# Shaping a minibinder for a WYL domain-containing protein

Aromatic rings and aliphatic side chains offer a binder surface to bury, but at this site they lie among aspartates, an arginine and backbone groups that need water or a polar partner. The chemical problem is to cover the first kind without stranding the second.

The target is a WYL domain-containing protein from Mycobacteriaceae, possibly a single domain of it: MRSGPDTSLFDPDTADPSLPTATLLIDRSASWMFDYYPLRVLKEFPDGSCEASMTYASEQWMTRFVLGFGAAVRVLAPAGLAEQVRQSASAALAAYRVGIDSAGE

The 75-residue minibinder starts as: SLSDEELVERTKEAVAHLKEKASEMGDEPLYDLVEYYYEILLAMGGENAREIAKRVFEEEIAGHPRLLRLFRRIQ

Co-folded model of the target and the binder:
């Protein structure tokens, strides 16, 4: 277990129960995140990836946070957050496609 | 909700953690963490949360130019 932020304020078990908690699938390439962010490991998988939980106050912050890791971090729950991340990624992709879009779009 | 007194204590605790991590992090991940802690504090406090958390956060980072710059970006 690596050391990281050690405060009950951010621990999913002791955080305010009215605050949402995201379940994230974290690739092994992003395992350094556990040194800095208040993630709690839920499951570990043979390929080195893991599921972790993180309490958050706003979907906007969490969406931006997750998107910053590209494919290395994915939202498993809640479904609303996962959909917001998907929509934001689709919008970003569409911006890069503007110059190559075909007629009829 | 946290009482006002509890919010003061939690804000000081959050800033202490930010100061500890600042030397290990670049500006953008540190900014993300500053915003994260601040949003959590605001959500956990009562009707005076913004006034209290902002004041205490600013007091605690006053001697830390890097955190002060990042916190002002949030405002």
């Amino acid at each position: 277990m690596r050391s990281g932020p050690d405060t009950s304020l951010f621990d999913p078990d002791t955080a305010d129960p009215s605050l949402p908690t995201a379940t994230l699938l974290i690739d092994r390439s992003a395992s350094w995140m556990f040194d800095y962010y208040p993630l709690r490991v839920l499951k570990e998988f043979p390929d080195g990836s893991c599921e972790a939980s993180m309490t958050y106050a706003s979907e906007q912050w969490m969406t931006r946070f997750v998107l910053g890791f590209g494919a290395a971090v994915r939202v498993l729950a809640p479904a609303g957050l996962a959909e917001q991340v998907r929509q934001s990624a689709s919008a970003a992709l569409a911006a890069y496609r503007v110059g190559i879009d075909s007629a009829g779009e | 909700s946290l009482s006002d007194e509890e919010l003061v204590e939690r804000t000081k605790e959050a800033v202490a953690h930010l100061k500890e991590k600042a030397s290990e992090m670049g500006d953008e991940p540190l900014y993300d963490l500053v915003e994260y802690y601040y949003e959590i504090l605001l959500a956990m406090g009562g009707e005076n949360a913004r006034e209290i958390a902002k004041r205490v956060f600013e007091e605690e980072i006053a001697g830390h130019p890097r955190l002060l710059r990042l916190f002002r970006r949030i405002q």

All structures and outcomes here come from a predictive model rather than measurement, and real binding may differ.

The binder's first helix runs past target Pro5 and Leu9, while its second meets target Phe10, Trp61 and the stretch from Met54 to Ser58. Each variant is built from, and compared with, the best design so far, called the incumbent. Residues belong to the binder unless marked as the target's.

## Pro29Arg and Ile40Gln

Carrying Pro29Arg and Ile40Gln, the binder is predicted to attach far less firmly. In the second helix, Ile40 nestles among target Phe10, Leu19 and Thr55 to Ala57. Glutamine gains hydrogen bonds to target Thr55 and the Ala57 backbone, but these may not repay burying a polar amide. Arg29 reaches target Trp32, where proline only grazed target Tyr37.

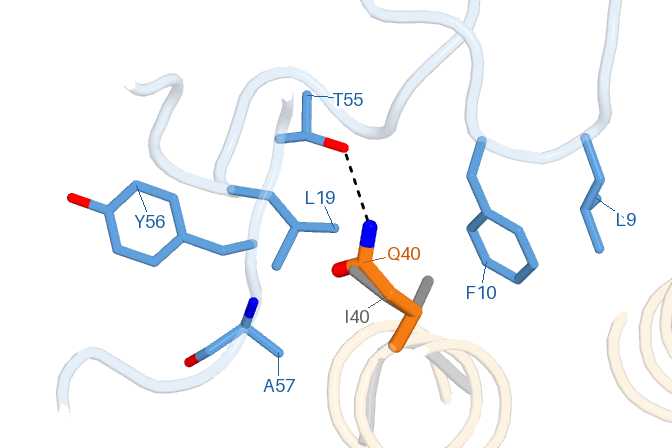
Ile40Gln near target Phe10, Leu19 and Thr55, with the old side chain gray, the new one orange and target residues blue. These views use one predicted model apiece and draw its polar contacts as dashes; the text goes by what most predictions agree on, which may be fewer bonds.

## Glu39Leu and Ile40Gln

Given Glu39Leu and Ile40Gln, predicted binding drops. Leu39 stays against target Trp61 but cannot make glutamate's hydrogen bond to target Ser58. Gln40 repeats its polar contacts, and this second loss suggests that position 40 prefers a hydrophobic side chain.

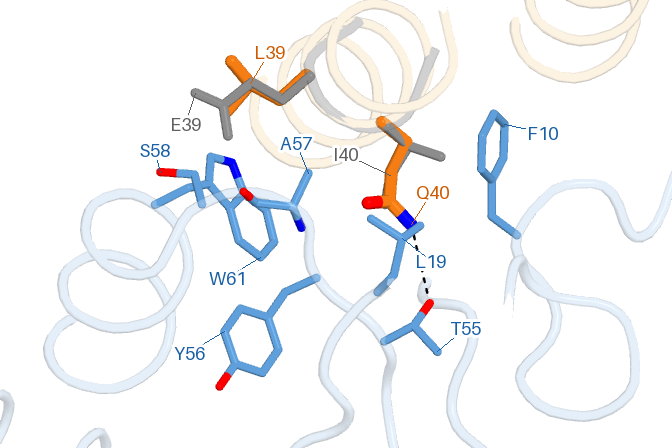
Ile40Gln and Glu39Leu beside target Phe10, Ser58 and Trp61.

## Glu35Ser and Tyr36Thr

Glu35Ser with Tyr36Thr is a large predicted regression from the incumbent. The model cannot place this binder reliably, so only the old contacts are informative. Glu35 forms a salt bridge with target Arg64, while Tyr36 lies among target Pro38, Met54 and Trp61 and hydrogen-bonds to the target's Thr55 backbone. Shortening both probably removes too much support.

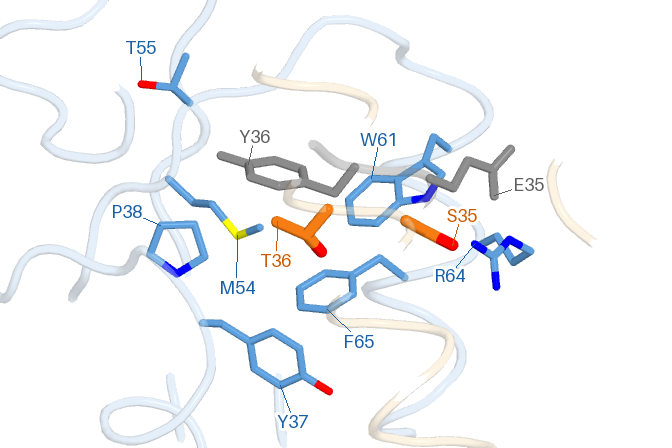
Tyr36Thr and Glu35Ser with target Met54, Trp61 and Arg64.

## Arg10His and Glu13Asp

With Arg10His and Glu13Asp, predicted affinity rises. His10 keeps arginine's contact with target Leu9. Asp13 meets target Pro5 and Asp6, whereas glutamate had no stable partner, and Ala16 and Glu20 also reach target Pro5. Closer seating of the first helix may outweigh repulsion between the aspartates. Both replacements are carried forward.

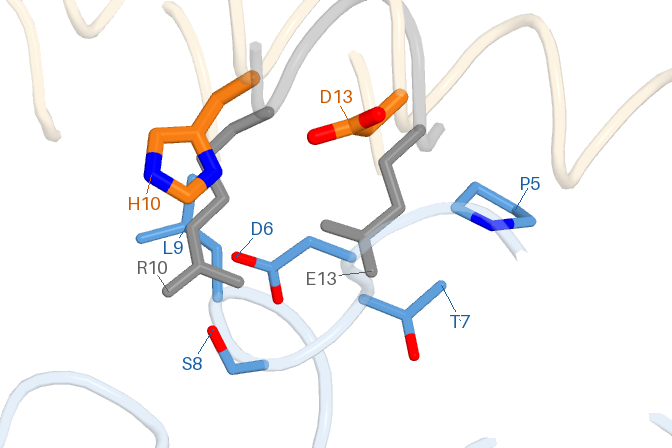
Arg10His and Glu13Asp alongside target Pro5, Asp6 and Leu9.

## Glu35Ile and Leu41Trp

For the Glu35Ile and Leu41Trp variant, the interface is predicted to bind worse. Isoleucine still touches target Trp61 but has no charge to pair with target Arg64. Trp41, despite its size, loses leucine's contact with target Phe10. Either loss could matter.

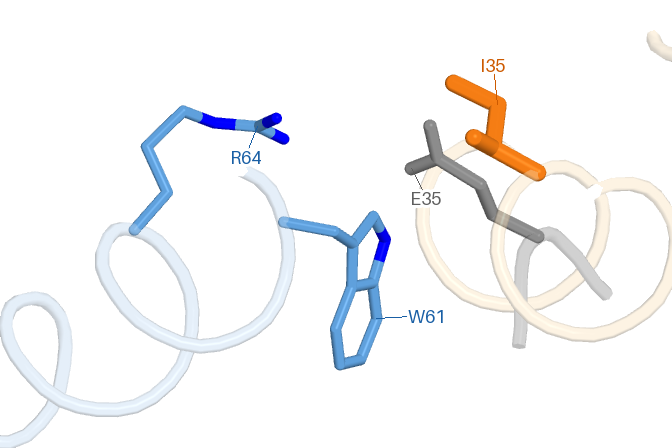
Glu35Ile beside target Trp61 and Arg64.

## Leu2Arg and Met25Phe

Carrying Leu2Arg and Met25Phe, the binder is expected to attach much less firmly. Position 2 only skims the target either way, and Phe25, in the loop between the helices, meets target Tyr36 as methionine did. These contacts explain little, although Asp13 and Ala14 lose their partners, hinting at a shifted first helix.

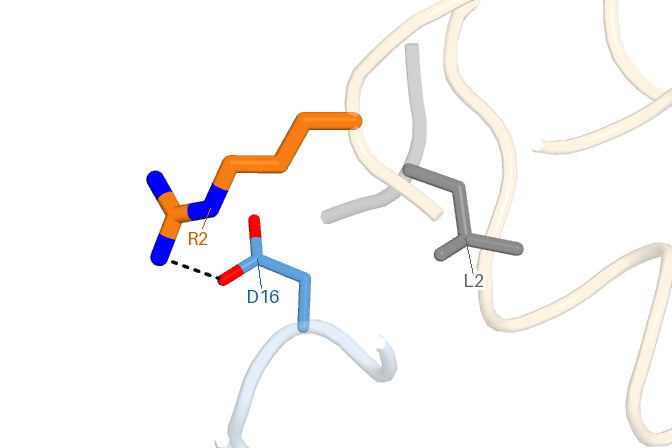
Leu2Arg near target Asp16, with the old binder laid onto the new pose.

## Lys21Met and Met44Phe

Given Lys21Met and Met44Phe, modelled binding drops sharply. Phe44, in the second helix, adds target Leu9 and Ala15 to methionine's partners, target Asp16 and Leu19. Met21 touches target Tyr36 but loses lysine's hydrogen bond to the target's Asp35 backbone. More contact need not help, perhaps because the rigid ring crowds an aspartate that prefers water.

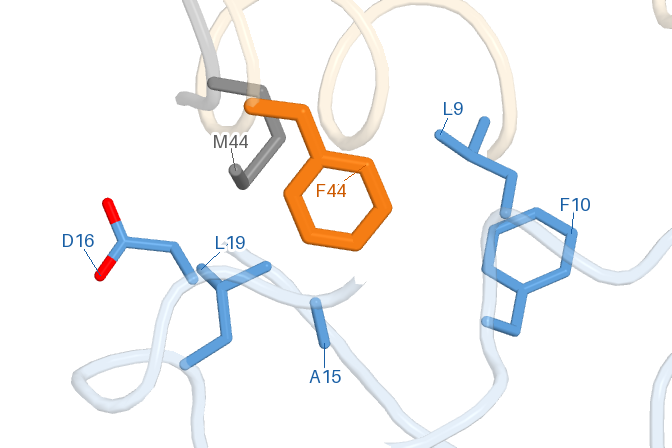
Met44Phe among target Leu9, Ala15, Asp16 and Leu19.

## Met25Glu and Asp32Ser

Met25Glu with Asp32Ser is a predicted step back from the incumbent. Ser32 keeps the backbone hydrogen bond with target Trp61 but loses the salt bridge to target Arg64 and contact with target Tyr37 and Phe65. Glu25 puts a charge against target Trp32 and Tyr36. Both plausibly leave a carboxylate's worth of chemistry misplaced: missing at the arginine, unpaired at the rings.

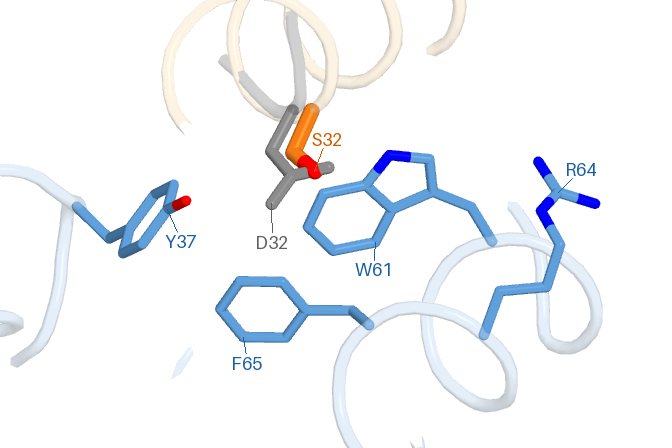
Asp32Ser with target Tyr37, Trp61, Arg64 and Phe65.

## Asp13Glu and Glu39Tyr

With Asp13Glu and Glu39Tyr, computed affinity falls steeply. Restoring Glu13 removes that position's contacts with target Pro5 and Asp6, and Ala16 and His17 also leave target Pro5. Tyr39 rests against target Ser58 and Trp61 without glutamate's hydrogen bond. The loosened first helix is a likely contributor.

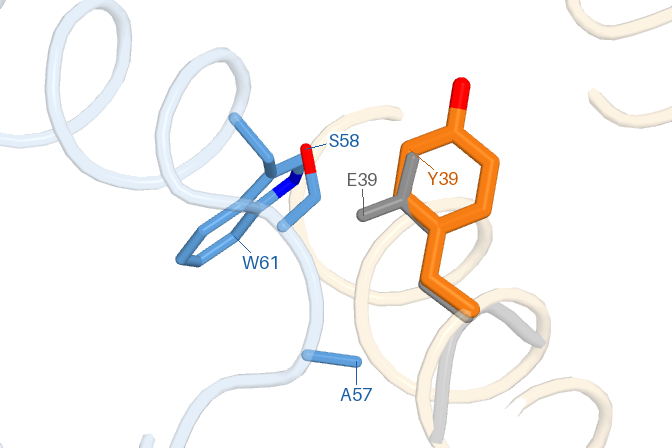
Glu39Tyr beside target Ser58 and Trp61.

## Tyr36Asn and Glu39Trp

For the Tyr36Asn and Glu39Trp variant, predicted binding is about the same. Asn36 preserves the hydrogen bond to the target's Thr55 backbone while giving up target Pro38 and Met54. Trp39 covers target Ser58 and Trp61, possibly compensating, and Asp32 loses its salt bridge. Tyrosine is evidently dispensable in this pairing, but the incumbent stays.

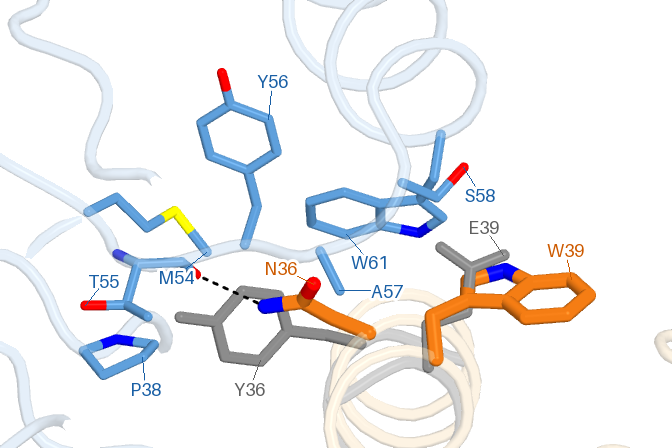
Tyr36Asn and Glu39Trp near target Met54, Thr55 and Trp61.

## Glu39Leu and Met44Gln

Carrying Glu39Leu and Met44Gln, the binder is predicted to attach more firmly. Leu39 offers target Trp61 a nonpolar neighbor, at the cost of the bond to target Ser58. Gln44 leaves target Asp16 and Leu19 for Leu9, and its amide may suit this partly polar edge. Both are carried forward. Leucine's earlier loss may therefore reflect its companion, Gln40.

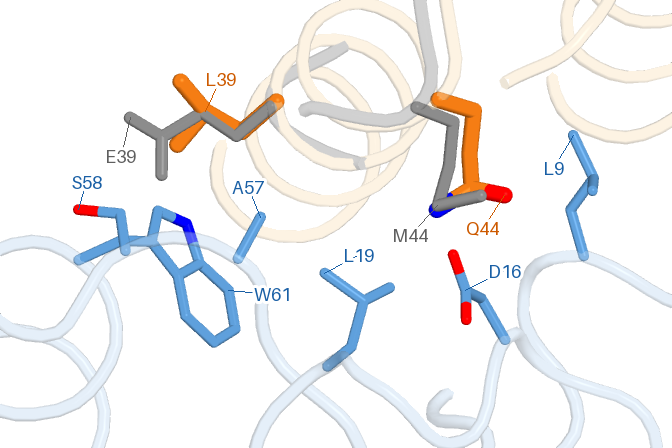
Met44Gln and Glu39Leu with target Leu9, Asp16, Leu19 and Trp61.

## Pro29Tyr and Leu39Trp

Given Pro29Tyr and Leu39Trp, predicted binding drops. Tyr29 keeps a backbone hydrogen bond with target Tyr37 but swaps target Tyr36 for Trp32. Trp39 adds contact with target Ser58. Proline suits the start of a helix, so losing it may cost more than the rings gain.

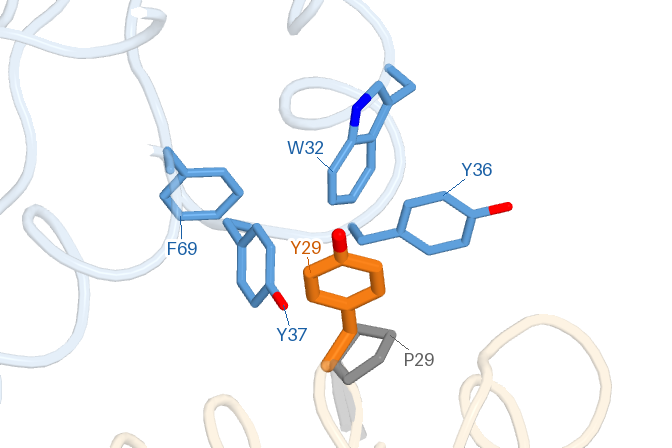
Pro29Tyr among target Trp32, Tyr36 and Tyr37.

## Ile40Met and Gln44Asn

Ile40Met with Gln44Asn brings no clear predicted change from the incumbent. Met40 remains hydrophobic, trading target Leu9 for Leu19 and Thr55. Asn44 leaves target Leu9 and hydrogen-bonds to the target's Asp16 backbone. The exchanges appear to balance, and neither is kept.

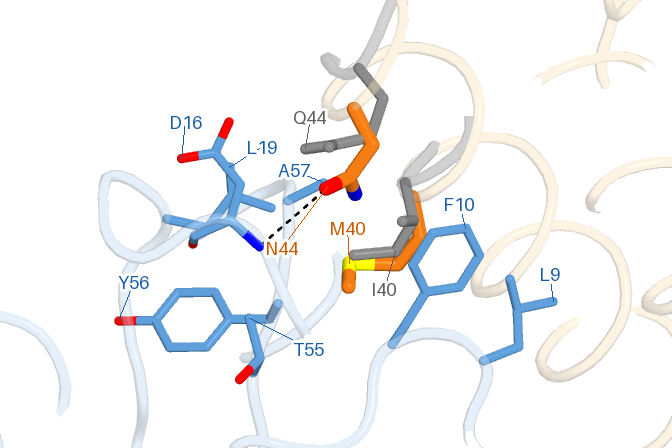
Ile40Met and Gln44Asn near target Phe10, Asp16 and Leu19.

## Ala14Val and Leu33Ala

With Ala14Val and Leu33Ala, expected affinity falls a long way. Val14 contacts target Pro5 instead of Phe10, and Asp13 and Ala16 lose partners. Ala33 still meets target Tyr37, gaining a backbone hydrogen bond but offering less nonpolar surface. Valine may displace the first helix, while alanine may underfill its space.

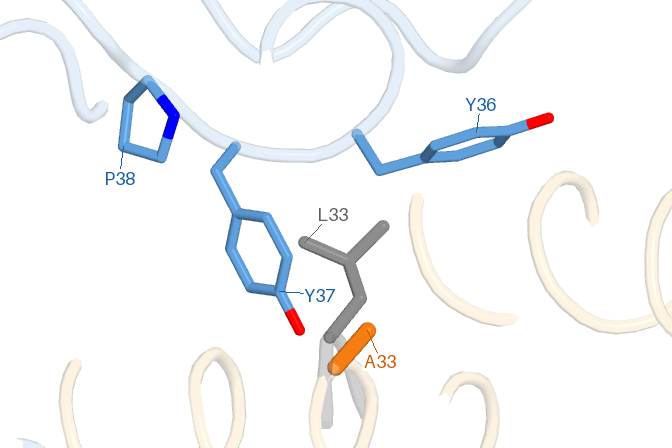
Leu33Ala beside target Tyr36, Tyr37 and Pro38.

## Met25Ser and Leu39Phe

For the Met25Ser and Leu39Phe variant, the interface is predicted to bind far worse. No dependable arrangement of the complex emerges. Serine may be too small to replace methionine against target Tyr36, and phenylalanine may fit target Trp61 less well than leucine, but no new contacts can confirm this.

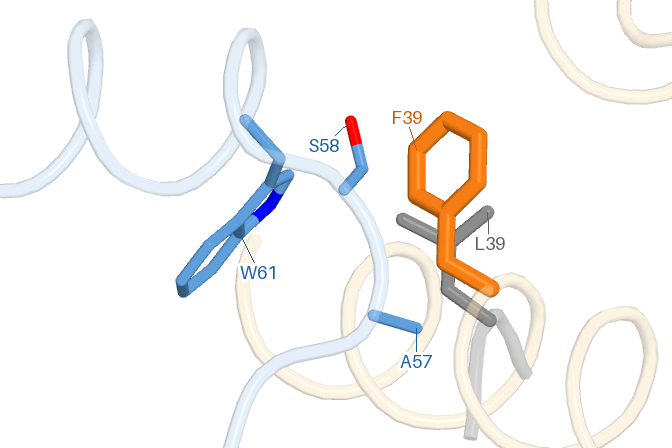
Leu39Phe with target Ala57, Ser58 and Trp61.

## His10Val and Glu24Asp

Carrying His10Val and Glu24Asp, the binder is expected to attach less firmly. Val10 adds target Phe10 to histidine's Leu9 contact, and Asp24 keeps the backbone hydrogen bond with target Tyr36. The contacts do not explain the loss, though valine and aspartate are both poor helix formers.

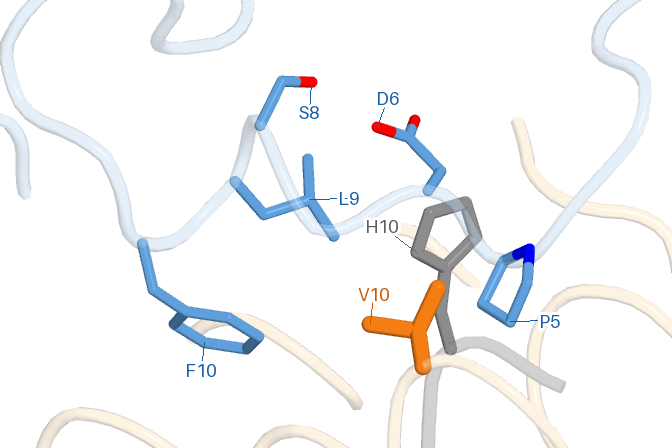
His10Val beside target Leu9 and Phe10.

## Lys21Leu and Gln44Glu

Given Lys21Leu and Gln44Glu, predicted binding stays roughly level, and the incumbent stands. Leu21 loses lysine's contacts with target Asp35 and Tyr36. Glu44 keeps target Leu9 and brings a like charge near target Asp16. This tolerance suggests that the earlier steep drop owed more to Phe44 than to losing Lys21.

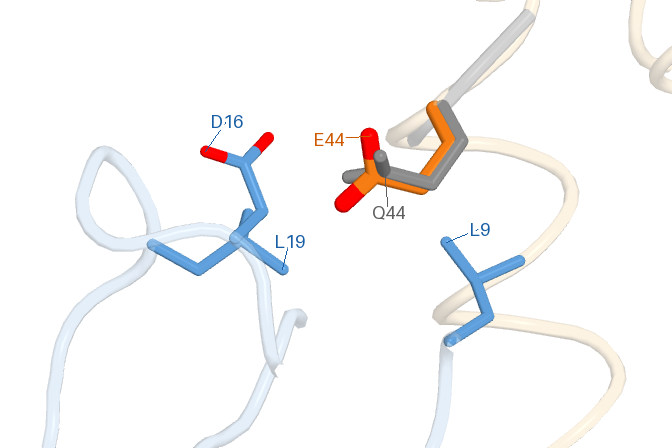
Gln44Glu near target Leu9, Asp16 and Leu19.

## Asp13Gln and Ile40Met

Asp13Gln with Ile40Met is predicted to roughly match the incumbent, which remains. Gln13 moves from target Pro5 and Asp6 to Leu9, escaping the like charge, although Glu20 now approaches target Asp6. Met40 again reaches target Leu19 and Thr55, supporting the idea that hydrophobicity matters more there than exact shape.

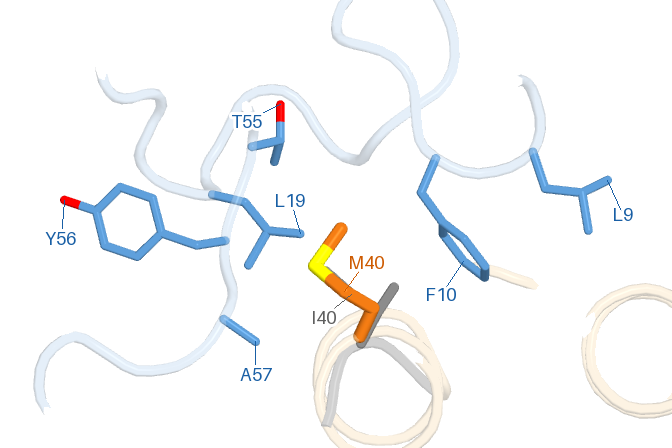
Ile40Met among target Phe10, Leu19 and Thr55.

## Met25Phe and Glu35Asp

With Met25Phe and Glu35Asp, predicted affinity falls. Phe25 still touches target Tyr36, and Asp35 retains both target Trp61 and the salt bridge with target Arg64, so the contacts offer no explanation. Phe25 has now appeared twice in losing variants, perhaps because a rigid ring suits this loop poorly.

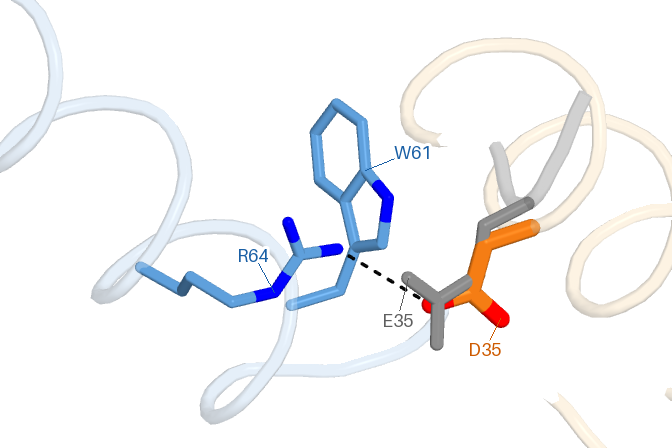
Glu35Asp beside target Trp61 and Arg64.

## The resulting design

The best design carries Arg10His, Glu13Asp, Glu39Leu and Met44Gln. It is predicted to bind far better than the start, with a confidently modelled interface.

Its sequence is: SLSDEELVEHTKDAVAHLKEKASEMGDEPLYDLVEYYYLILLAQGGENAREIAKRVFEEEIAGHPRLLRLFRRIQ

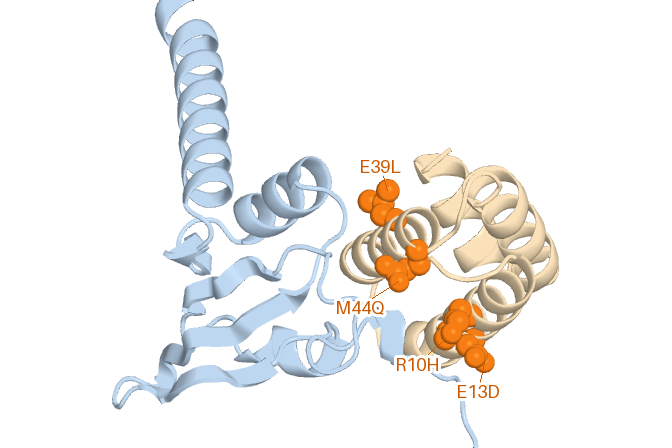
The whole final complex, with the target pale blue, the binder pale orange and side chains that differ from the start as orange spheres.

## What this target wants from a binder

Replacements always came in pairs, so preferences at single positions are inferences.

The predictions favor a second helix with a hydrophobic middle and polar flanks. Position 40 suits isoleucine or methionine against target Phe10, and position 39 suits leucine against target Trp61. Position 36 favors a hydrogen bond to the target's Thr55 backbone, from tyrosine or, alongside Trp39, asparagine. Asp32 and Glu35 supply acidic partners for target Arg64, while position 44 accepts glutamine, asparagine or glutamate.

In the first helix, the predictions favor His10 with Asp13, and a small Ala14, along the target's Pro5 to Phe10 stretch. Met25, Pro29 and Leu33 are best kept against target Tyr36 and Tyr37.

The same predictions argue against glutamine at 40, phenylalanine at 25 or 44, and shortening 35 and 36 together. Aromatics at 39 appear in no improved variant, and extra contacts alone are a poor guide to predicted binding.